# Reshaping a minibinder against a halobacterial methyltransferase

A tryptophan stood on one of the target's strands, where both the first strand and the second helix of the binder could reach it. The target was a type 11 methyltransferase from Halobacteria, possibly just one domain, and the binder was a 63-residue miniprotein. All structures and binding effects here came from computation, and none was measured.

Target sequence: MHEIGAPDADFLQADLGSNLPFDADIFDGVVSSLAFHYVREWGRLFRQLRRVLRPGGWMVFSVQHPHADFEEYEDAQNYHERERVSTTWDSFGDEVVVPAYRRPLAAMVTPALNAGFRLEQLVEPTPTEEYRRADPERYEYEATRPNFLCLRFLLPP

Starting binder: MKLLVILFVKDEDDKEEVKEEVQSILKEIEEKNDIEAEFVIFDNPGEYELEHLLELFKFQFEK

Predicted starting complex, target first:
């Protein structure tokens, strides 16, 4: 007996590190922004995403750029390894430390290829024009450095 | 077209706001594509950033 999502809700709570609560071949596309770095095992994640996608489907996601991650976290020791790092969030005035996982660029792409995806496009976005108008000095700094990574994968028919 | 949108939600009060914002983005796209979406929330708290999600939708749909 497989579990399906709540019938009356568009909004499900799930652990991305485990099985997704959907049947196979349900979705045409996956969209995820700044979420996957909280998942340790991307191989399992991408196999689950492949399972729920119809053949011919697609997946787009963004993460912090692996070079930016490596330089940002004091916990980072070796670019070539997947490493557990600490992030800090403000929840109701309390500082909360939450684990995340940085990894080299290869560890962001190869597991998706191994799961059967084909990389269609990789983009390293620069800050927007709106950002430049709002903070020109910060823009000049950020525009010459890696910030984010966006990846689009296709699942062949 | 049926989409899976994977999000972080920092706390309970943010869930409906995030859902409405994503639905607004999808409505503009849905007028052309007949889109339905399912949402998945991580168990771990996180920060949701609408601007980054919007840019990612544009990356896919507004080439």
């Amino acid at each position: 007996m497989h579990e399906i999502g709540a019938p009356d809700a568009d909004f499900l709570q799930a652990d991305l590190g485990s099985n997704l609560p959907f049947d196979a071949d349900i979705f045409d596309g996956v969209v995820s922004s700044l979420a996957f770095h909280y998942v340790r095992e991307w191989g399992r994640l991408f196999r689950q995403l492949r399972r729920v996608l119809r053949p011919g489907g697609w997946m787009v996601f963004s993460v912090q750029h692996p070079h930016a991650d490596f330089e940002e976290y004091e916990d980072a020791q070796n670019y070539h390894e997947r490493e557990r790092v600490s992030t800090t969030w403000d929840s109701f005035g309390d500082e909360v430390v939450v684990p995340a996982y940085r990894r080299p660029l290869a560890a962001m792409v190869t597991p998706a290829l191994n799961a059967g995806f084909r990389l269609e496009q990789l983009v390293e976005p620069t800050p927007t024009e709106e950002y430049r108008r709002a903070d020109p000095e910060r823009y000049e700094y950020e525009a010459t450095r890696p910030n984010f990574l966006c990846l689009r994968f296709l699942l062949p028919p | 077209m049926k989409l899976l949108v994977i999000l972080f939600v920092k706390d309970e009060d943010d869930k409906e706001e995030v859902k409405e914002e994503v639905q607004s983005i999808l409505k503009e796209i849905e007028e052309k594509n007949d889109i339905e979406a399912e949402f998945v929330i991580f168990d771990n708290p996180g920060e949701y950033e609408l601007e980054h999600l919007l840019e990612l939708f544009k990356f896919q749909f507004e080439k």

The binder's first strand paired with the target's backbone at G29 and V31, and its second strand at L12 and A14. Its second helix lay across the target's sheet, from that tryptophan, W58, to C150 and R152. A script chose the swaps, and each mutant was compared with the incumbent, the best design so far.

## F to W at position 57, F to I at position 61

Binder F57 had rested on target V31, and binder F61 on target W58. The predicted verdict was destabilizing for binding. The new tryptophan met target W58 instead of V31, while the isoleucine found no steady partner. Either lost contact could have mattered.

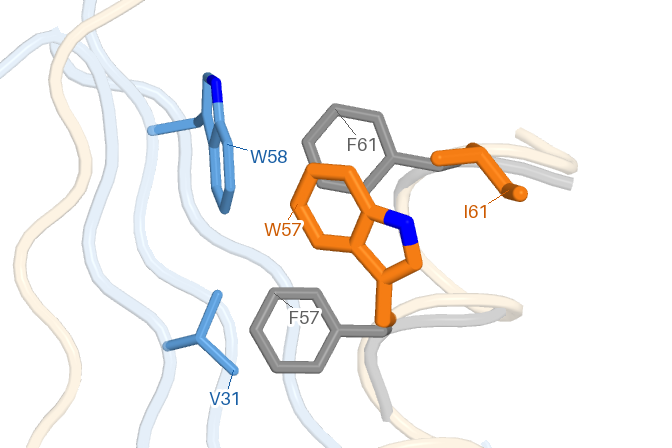
F to W at 57 and F to I at 61 near target V31 and W58, with old side chains gray, new ones orange and target residues blue, as in all close-ups. These views use one predicted model apiece and draw its polar contacts as dashes; the discussion ignores those that don't recur across predictions.

## L to M at position 56

Binder L56 had nestled among target V31, S32, S33, V60, F61, S62 and C150. On this prediction, methionine would leave binding about the same, so leucine stayed. Methionine let go of the first three but kept the rest, probably enough for a similarly hydrophobic side chain.

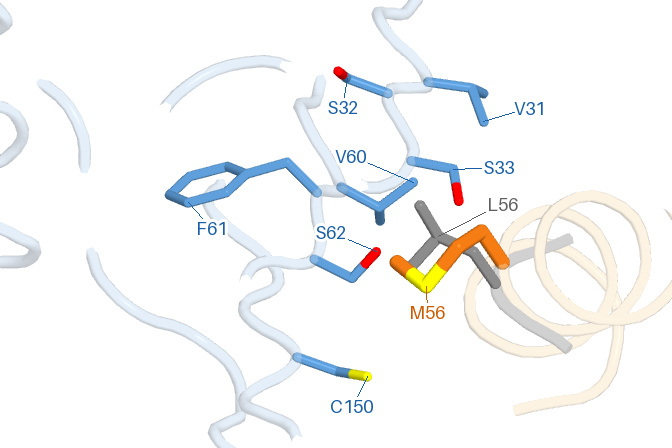
L to M at 56, with target V31 to S33, V60 to S62 and C150.

## L to M at position 4, F to K at position 8, I to K at position 41

Binder L4 had touched target F22, F27 and V30, while F8 lay on target A35 and Y38, and I41 on target F11. In silico, this mutant lowered affinity. Methionine traded target V30 for L20 and V52. Binder K8 hydrogen-bonded to target Y38, but K41 kept only its backbone bonds, and losing the F11 packing may have contributed.

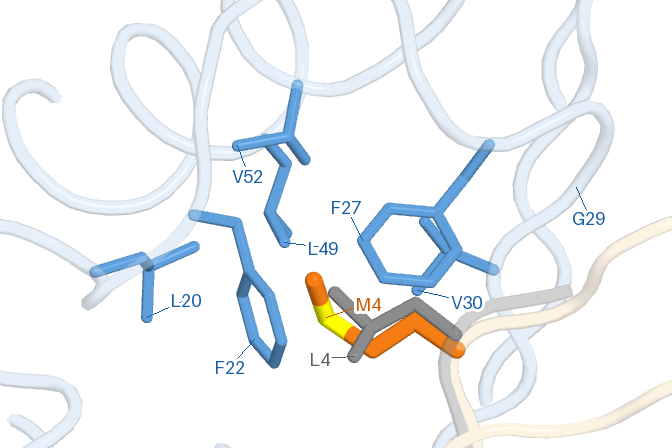
L to M at 4, with target L20, F22, F27, V30 and V52.

## K to Q at position 15, Q to V at position 60, F to L at position 61

Binder K15 had leaned on target F11, Q60 on target W58 and V60, and F61 on target W58. The modelled interaction lost strength against the incumbent. Valine preserved its contacts, but glutamine only grazed target Q13. Leucine, like isoleucine before it, lost target W58, hinting that position 61 needed the reach of a ring.

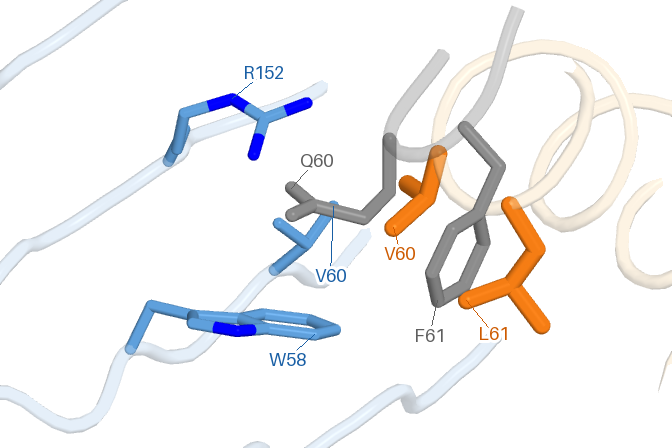
Q to V at 60 and F to L at 61, with target W58, V60 and R152.

## D to P at position 43, N to A at position 44, K to R at position 63

Binder D43 had hydrogen-bonded to target Q13, N44 had no steady partner, and K63 sat against the like-charged target R152. The computed verdict was stabilizing, and this mutant became the incumbent. Proline gave up the hydrogen bond and alanine remained free. Arginine, though still near target R152, formed a salt bridge with E120, one possible source of the gain.

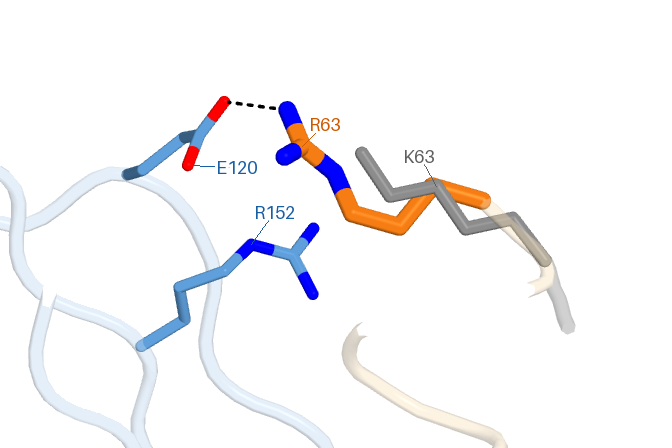
K to R at 63, with target E120 and R152.

## F to P at position 8, P to S at position 45, F to W at position 59

Binder F8 had touched target A35 and Y38, and P45 target Y38 and W89. Binder F59 had covered target Q121, V123 and C150 to R152. These swaps were predicted to make binding stronger, and all were carried forward. Proline kept target A35, and the serine's backbone bonded to target D15. Tryptophan added target V60, perhaps filling that broad patch better, though its share was not isolated.

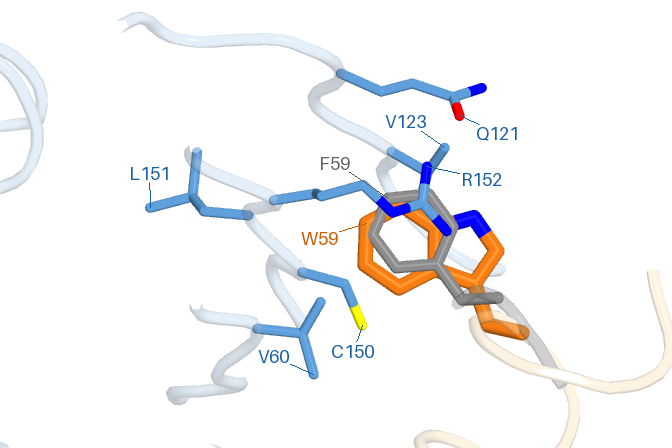
F to W at 59, with target V60, Q121, V123 and C150 to R152.

## V to Q at position 40

Binder V40 had packed against target F22 and F27. In silico, this single swap cut affinity sharply. Glutamine retained only F22, and the whole binder shifted. A polar amide was probably a poor match for this aromatic surface, and valine also suits a strand better.

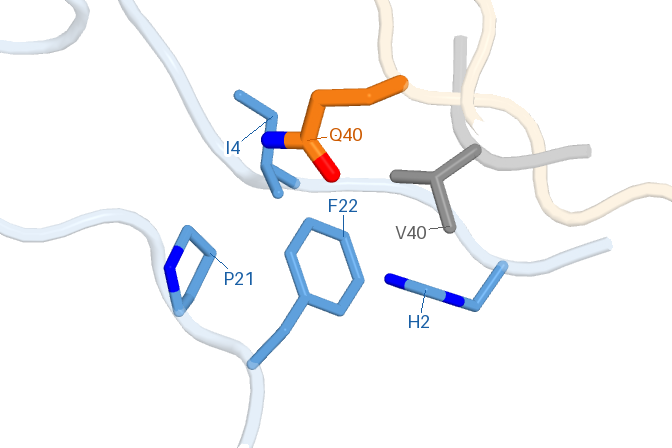
V to Q at 40 near target P21 and F22, with the old binder laid onto the new pose.

## F to K at position 42, L to S at position 56, W to Q at position 59

Binder F42 had touched target L16, P21 and F22, while L56 and W59 covered the sheet around target V60 and C150. The predicted interaction fell far below the incumbent's. The binder moved, lysine and serine hardly reached the target, and glutamine had no steady contact. Stripping so much hydrophobic surface at once was the likely cause.

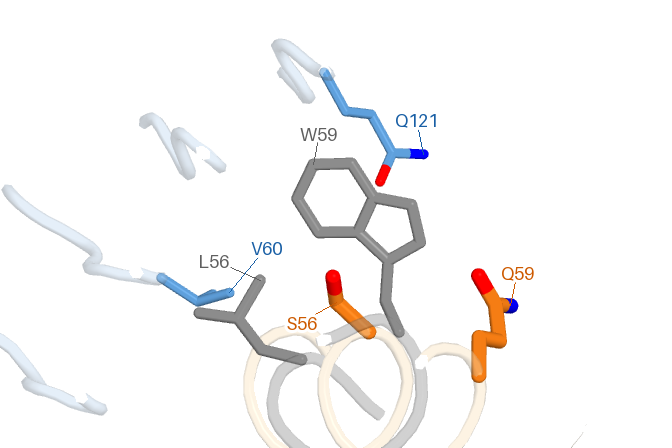
L to S at 56 and W to Q at 59 near target V60 and Q121, with the old binder laid onto the new pose.

## L to V at position 3, E to S at position 38

Binder L3 had lain against target G29 and W58, while E38 by then had no steady partner. The pair was predicted to stabilize binding and passed into the incumbent. Valine kept target W58, and serine touched target F27. New backbone bonds joined binder K2 to target G29 and binder F39 to target D10, so the smaller side chains may have let both strands settle.

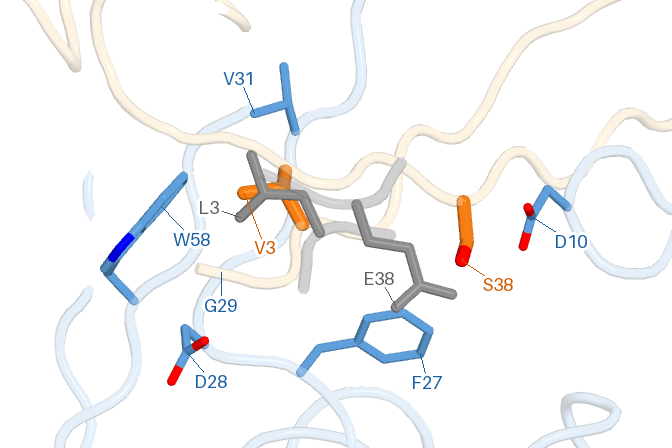
L to V at 3 and E to S at 38, with target D10, F27, G29 and W58.

## F to Y at position 39, L to F at position 53, F to E at position 61

Binder F39 had packed on target F11, L53 on target S33, and F61 on target W58. On this prediction, binding would be much weaker. Tyrosine kept the old contacts and the new phenylalanine added target V31. Glutamate lost target W58, as the other replacements at 61 had, although the other swaps could share the blame.

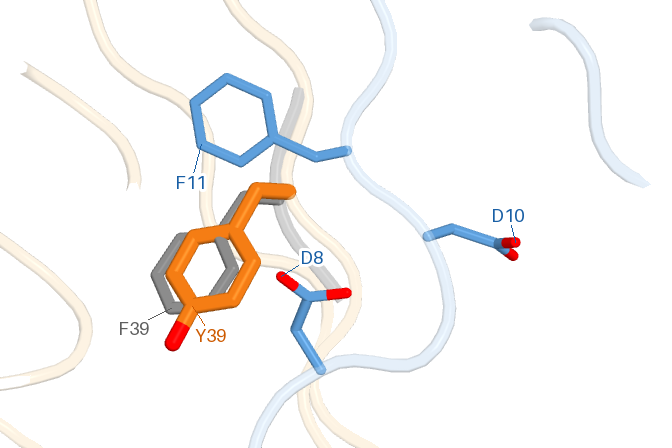
F to Y at 39, with target D8, D10 and F11.

## M to Y at position 1, I to L at position 41

Binder M1 had touched target D28 and W58, and I41 target F11 and Q13. In silico, affinity dropped. Tyrosine hydrogen-bonded to target W58, while leucine kept its backbone pairing but lost target Q13. Isoleucine's branching near the backbone may have suited this strand better.

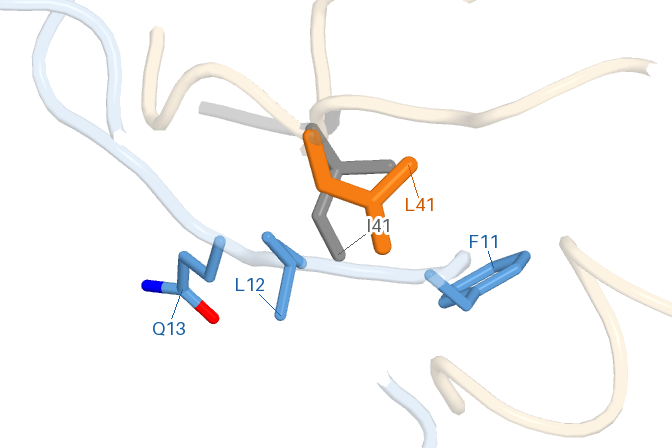
I to L at 41, with target F11, L12 and Q13.

## K to R at position 2, L to Y at position 4, K to E at position 19

Binder K2 had touched target F27, L4 had sat among target F22, F27 and V30, and K19 had a salt bridge to target D8. The modelled interaction lost a great deal of strength. Arginine changed little, tyrosine pushed on to target L49, and glutamate lost the bridge. The second strand also shed backbone bonds to target L12 and A14, possibly because the bulky tyrosine wedged it away.

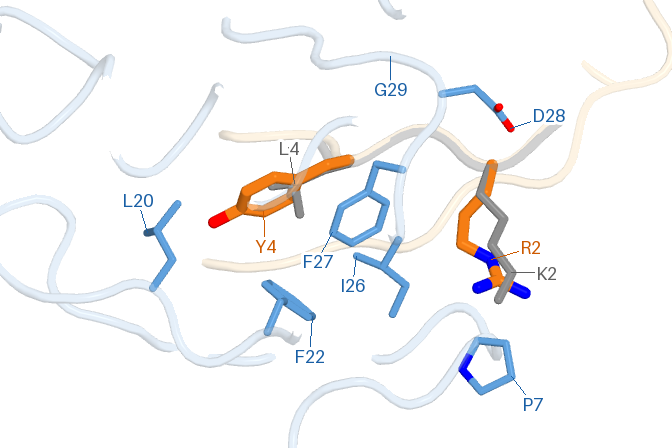
L to Y at 4 and K to R at 2, with target F22, F27, D28 and G29.

## V to T at position 3, E to G at position 49, L to N at position 53

Binder V3, E49 and L53 had touched target W58, L34 and S33, respectively. The computed verdict was strongly destabilizing. Threonine added target V31, glycine lost its contact, and asparagine hydrogen-bonded to target S33. The helix also loosened around target C150 and R152, suggesting that the polar bond was a poor exchange for packing.

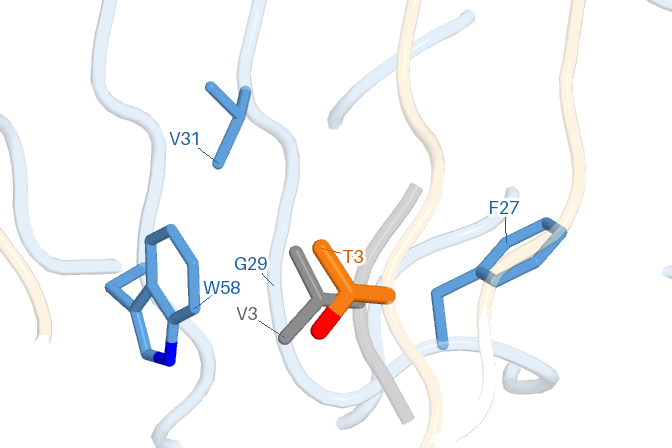
V to T at 3, with target F27, G29, V31 and W58.

## M to I at position 1, L to M at position 4, P to M at position 8

Binder M1 had touched target D28 and W58, L4 its pocket by target F22, and P8 target A35 and Y38. This mutant was predicted to bind more weakly. Isoleucine lost target W58, while both methionines kept the old contacts and M4 added target L20. The contacts offered no clear explanation.

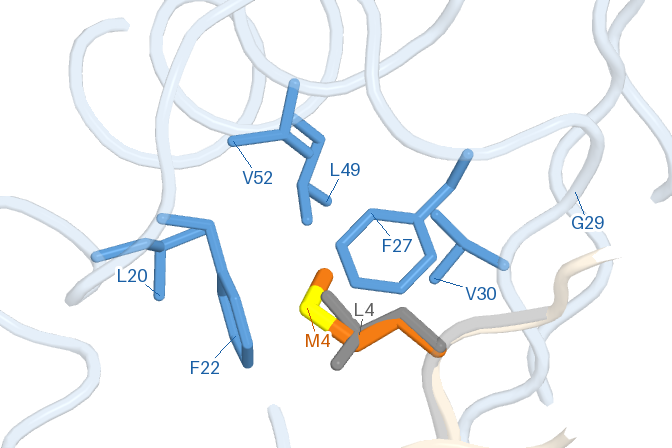
L to M at 4, with target L20, F22, F27 and V30.

## I to F at position 41, F to V at position 42

Binder I41 had packed on target F11 and Q13 and paired with L12 and A14. Binder F42 had touched target L16, A35 and Y38. In silico, affinity hardly moved, and the incumbent stayed. The new phenylalanine lost the backbone pairing, and valine kept only target Y38. Such losses at no apparent cost suggested some compensation.

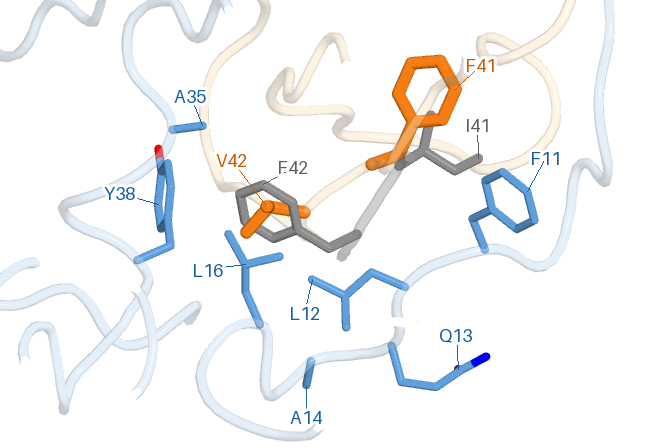
I to F at 41 and F to V at 42, with target F11 to A14, L16, A35 and Y38.

## I to L at position 6, K to V at position 15, K to Y at position 19

Binder I6 had touched target L16 and F36, K15 had brushed target F11 and Q13, and K19 had bridged to target D8. The predicted interaction roughly matched the incumbent's, and nothing was kept. Leucine added target V30 and S32, and both valine and tyrosine lay on target F11. The extra packing may have offset the lost salt bridge.

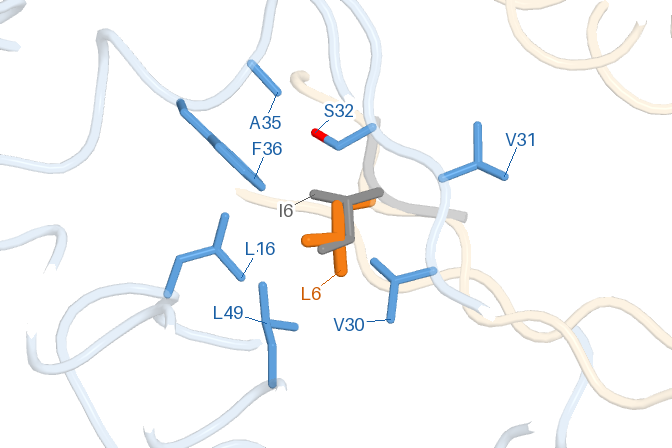
I to L at 6, with target L16, V30, S32 and F36.

## P to D at position 8, F to I at position 39

Binder P8 had rested on target A35 and Y38, and F39 on target F11. The predicted verdict was heavily destabilizing. Both replacements kept their partners, so contacts explained little. Burying the aspartate's charge could have been costly, as could losing the ring beside target F11.

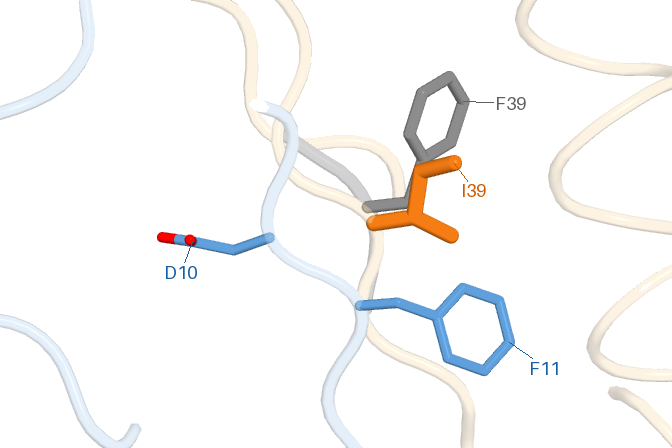
F to I at 39, with target D10 and F11.

## F to Y at position 42, P to L at position 43, W to Y at position 59

Binder F42 had touched target L16, A35 and Y38, P43 had skimmed target Q13 and A14, and W59 had filled the patch around target C150. On this prediction, binding would be little different, so the incumbent stood. Binder Y42 turned toward target L20 to F22, and leucine paired with target L12 and A14. Binder Y59 covered less, packing only on target V123 and C150, so gains and losses perhaps cancelled.

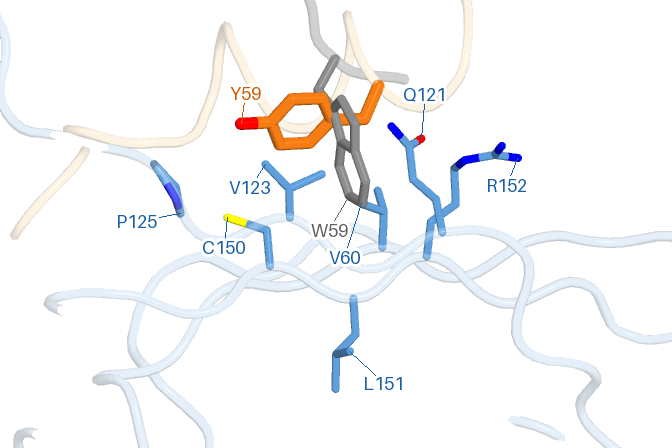
W to Y at 59, with target V60, Q121, V123 and C150 to R152.

## F to V at position 42

Binder F42 had spanned target L16, A35 and Y38. In silico, valine alone raised affinity, and this mutant became the incumbent. It touched only target L16, but backbone hydrogen bonds appeared from binder I6 to target S33 and from binder S45 to target Y38. The smaller residue probably allowed closer seating. By comparison, phenylalanine at 41 had apparently cancelled this benefit earlier.

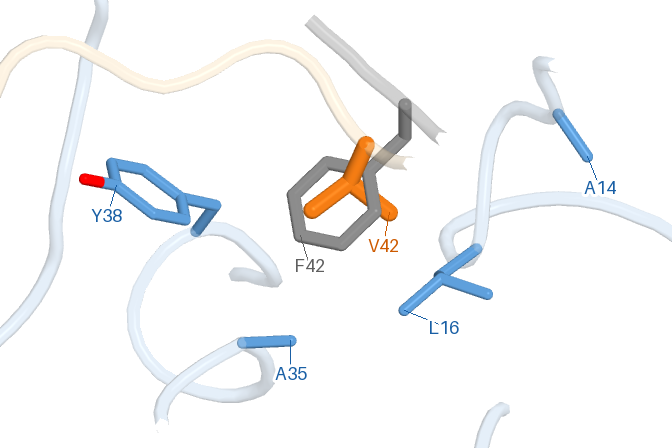
F to V at 42, with target A14, L16, A35 and Y38.

## The resulting design

That mutant was the best overall, with a confidently modelled interface and far better predicted binding than the start. It carried V3, P8, S38, V42, P43, A44, S45, W59 and R63, although the salt bridge from R63 to target E120 was no longer seen.

Final binder: MKVLVILPVKDEDDKEEVKEEVQSILKEIEEKNDIEASFVIVPASGEYELEHLLELFKWQFER

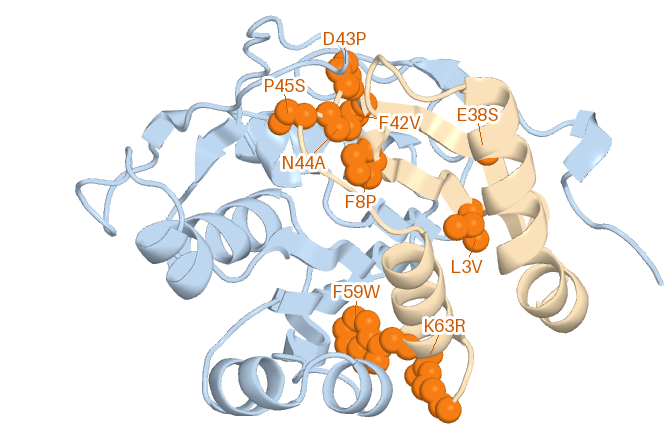
The whole final complex, with the target pale blue, the binder pale orange and side chains that differ from the start as orange spheres.

## What the target wanted

The predictions favored two binder strands paired with the target's backbone, one along G29 to S33 and the other along D10 to A14. These strands did best with compact hydrophobic side chains: L4 and V40 against target F22, I41 on target F11, and V42 on target L16. Binder V3 lay on target W58, and F39 supplied a ring beside target F11.

On the helix, the models favored leucine or methionine at 56, a large aromatic at 59 over target V123 and C150, and phenylalanines at 57 and 61 against target V31 and W58.

They argued against glutamine at 40 and phenylalanine at 41. More tentatively, since those swaps came in groups, they also disfavored polar residues at 56 and 59, charge at 8, and replacing L4, F39, L53 or F61. Additional side-chain contacts alone were a poor guide to predicted affinity.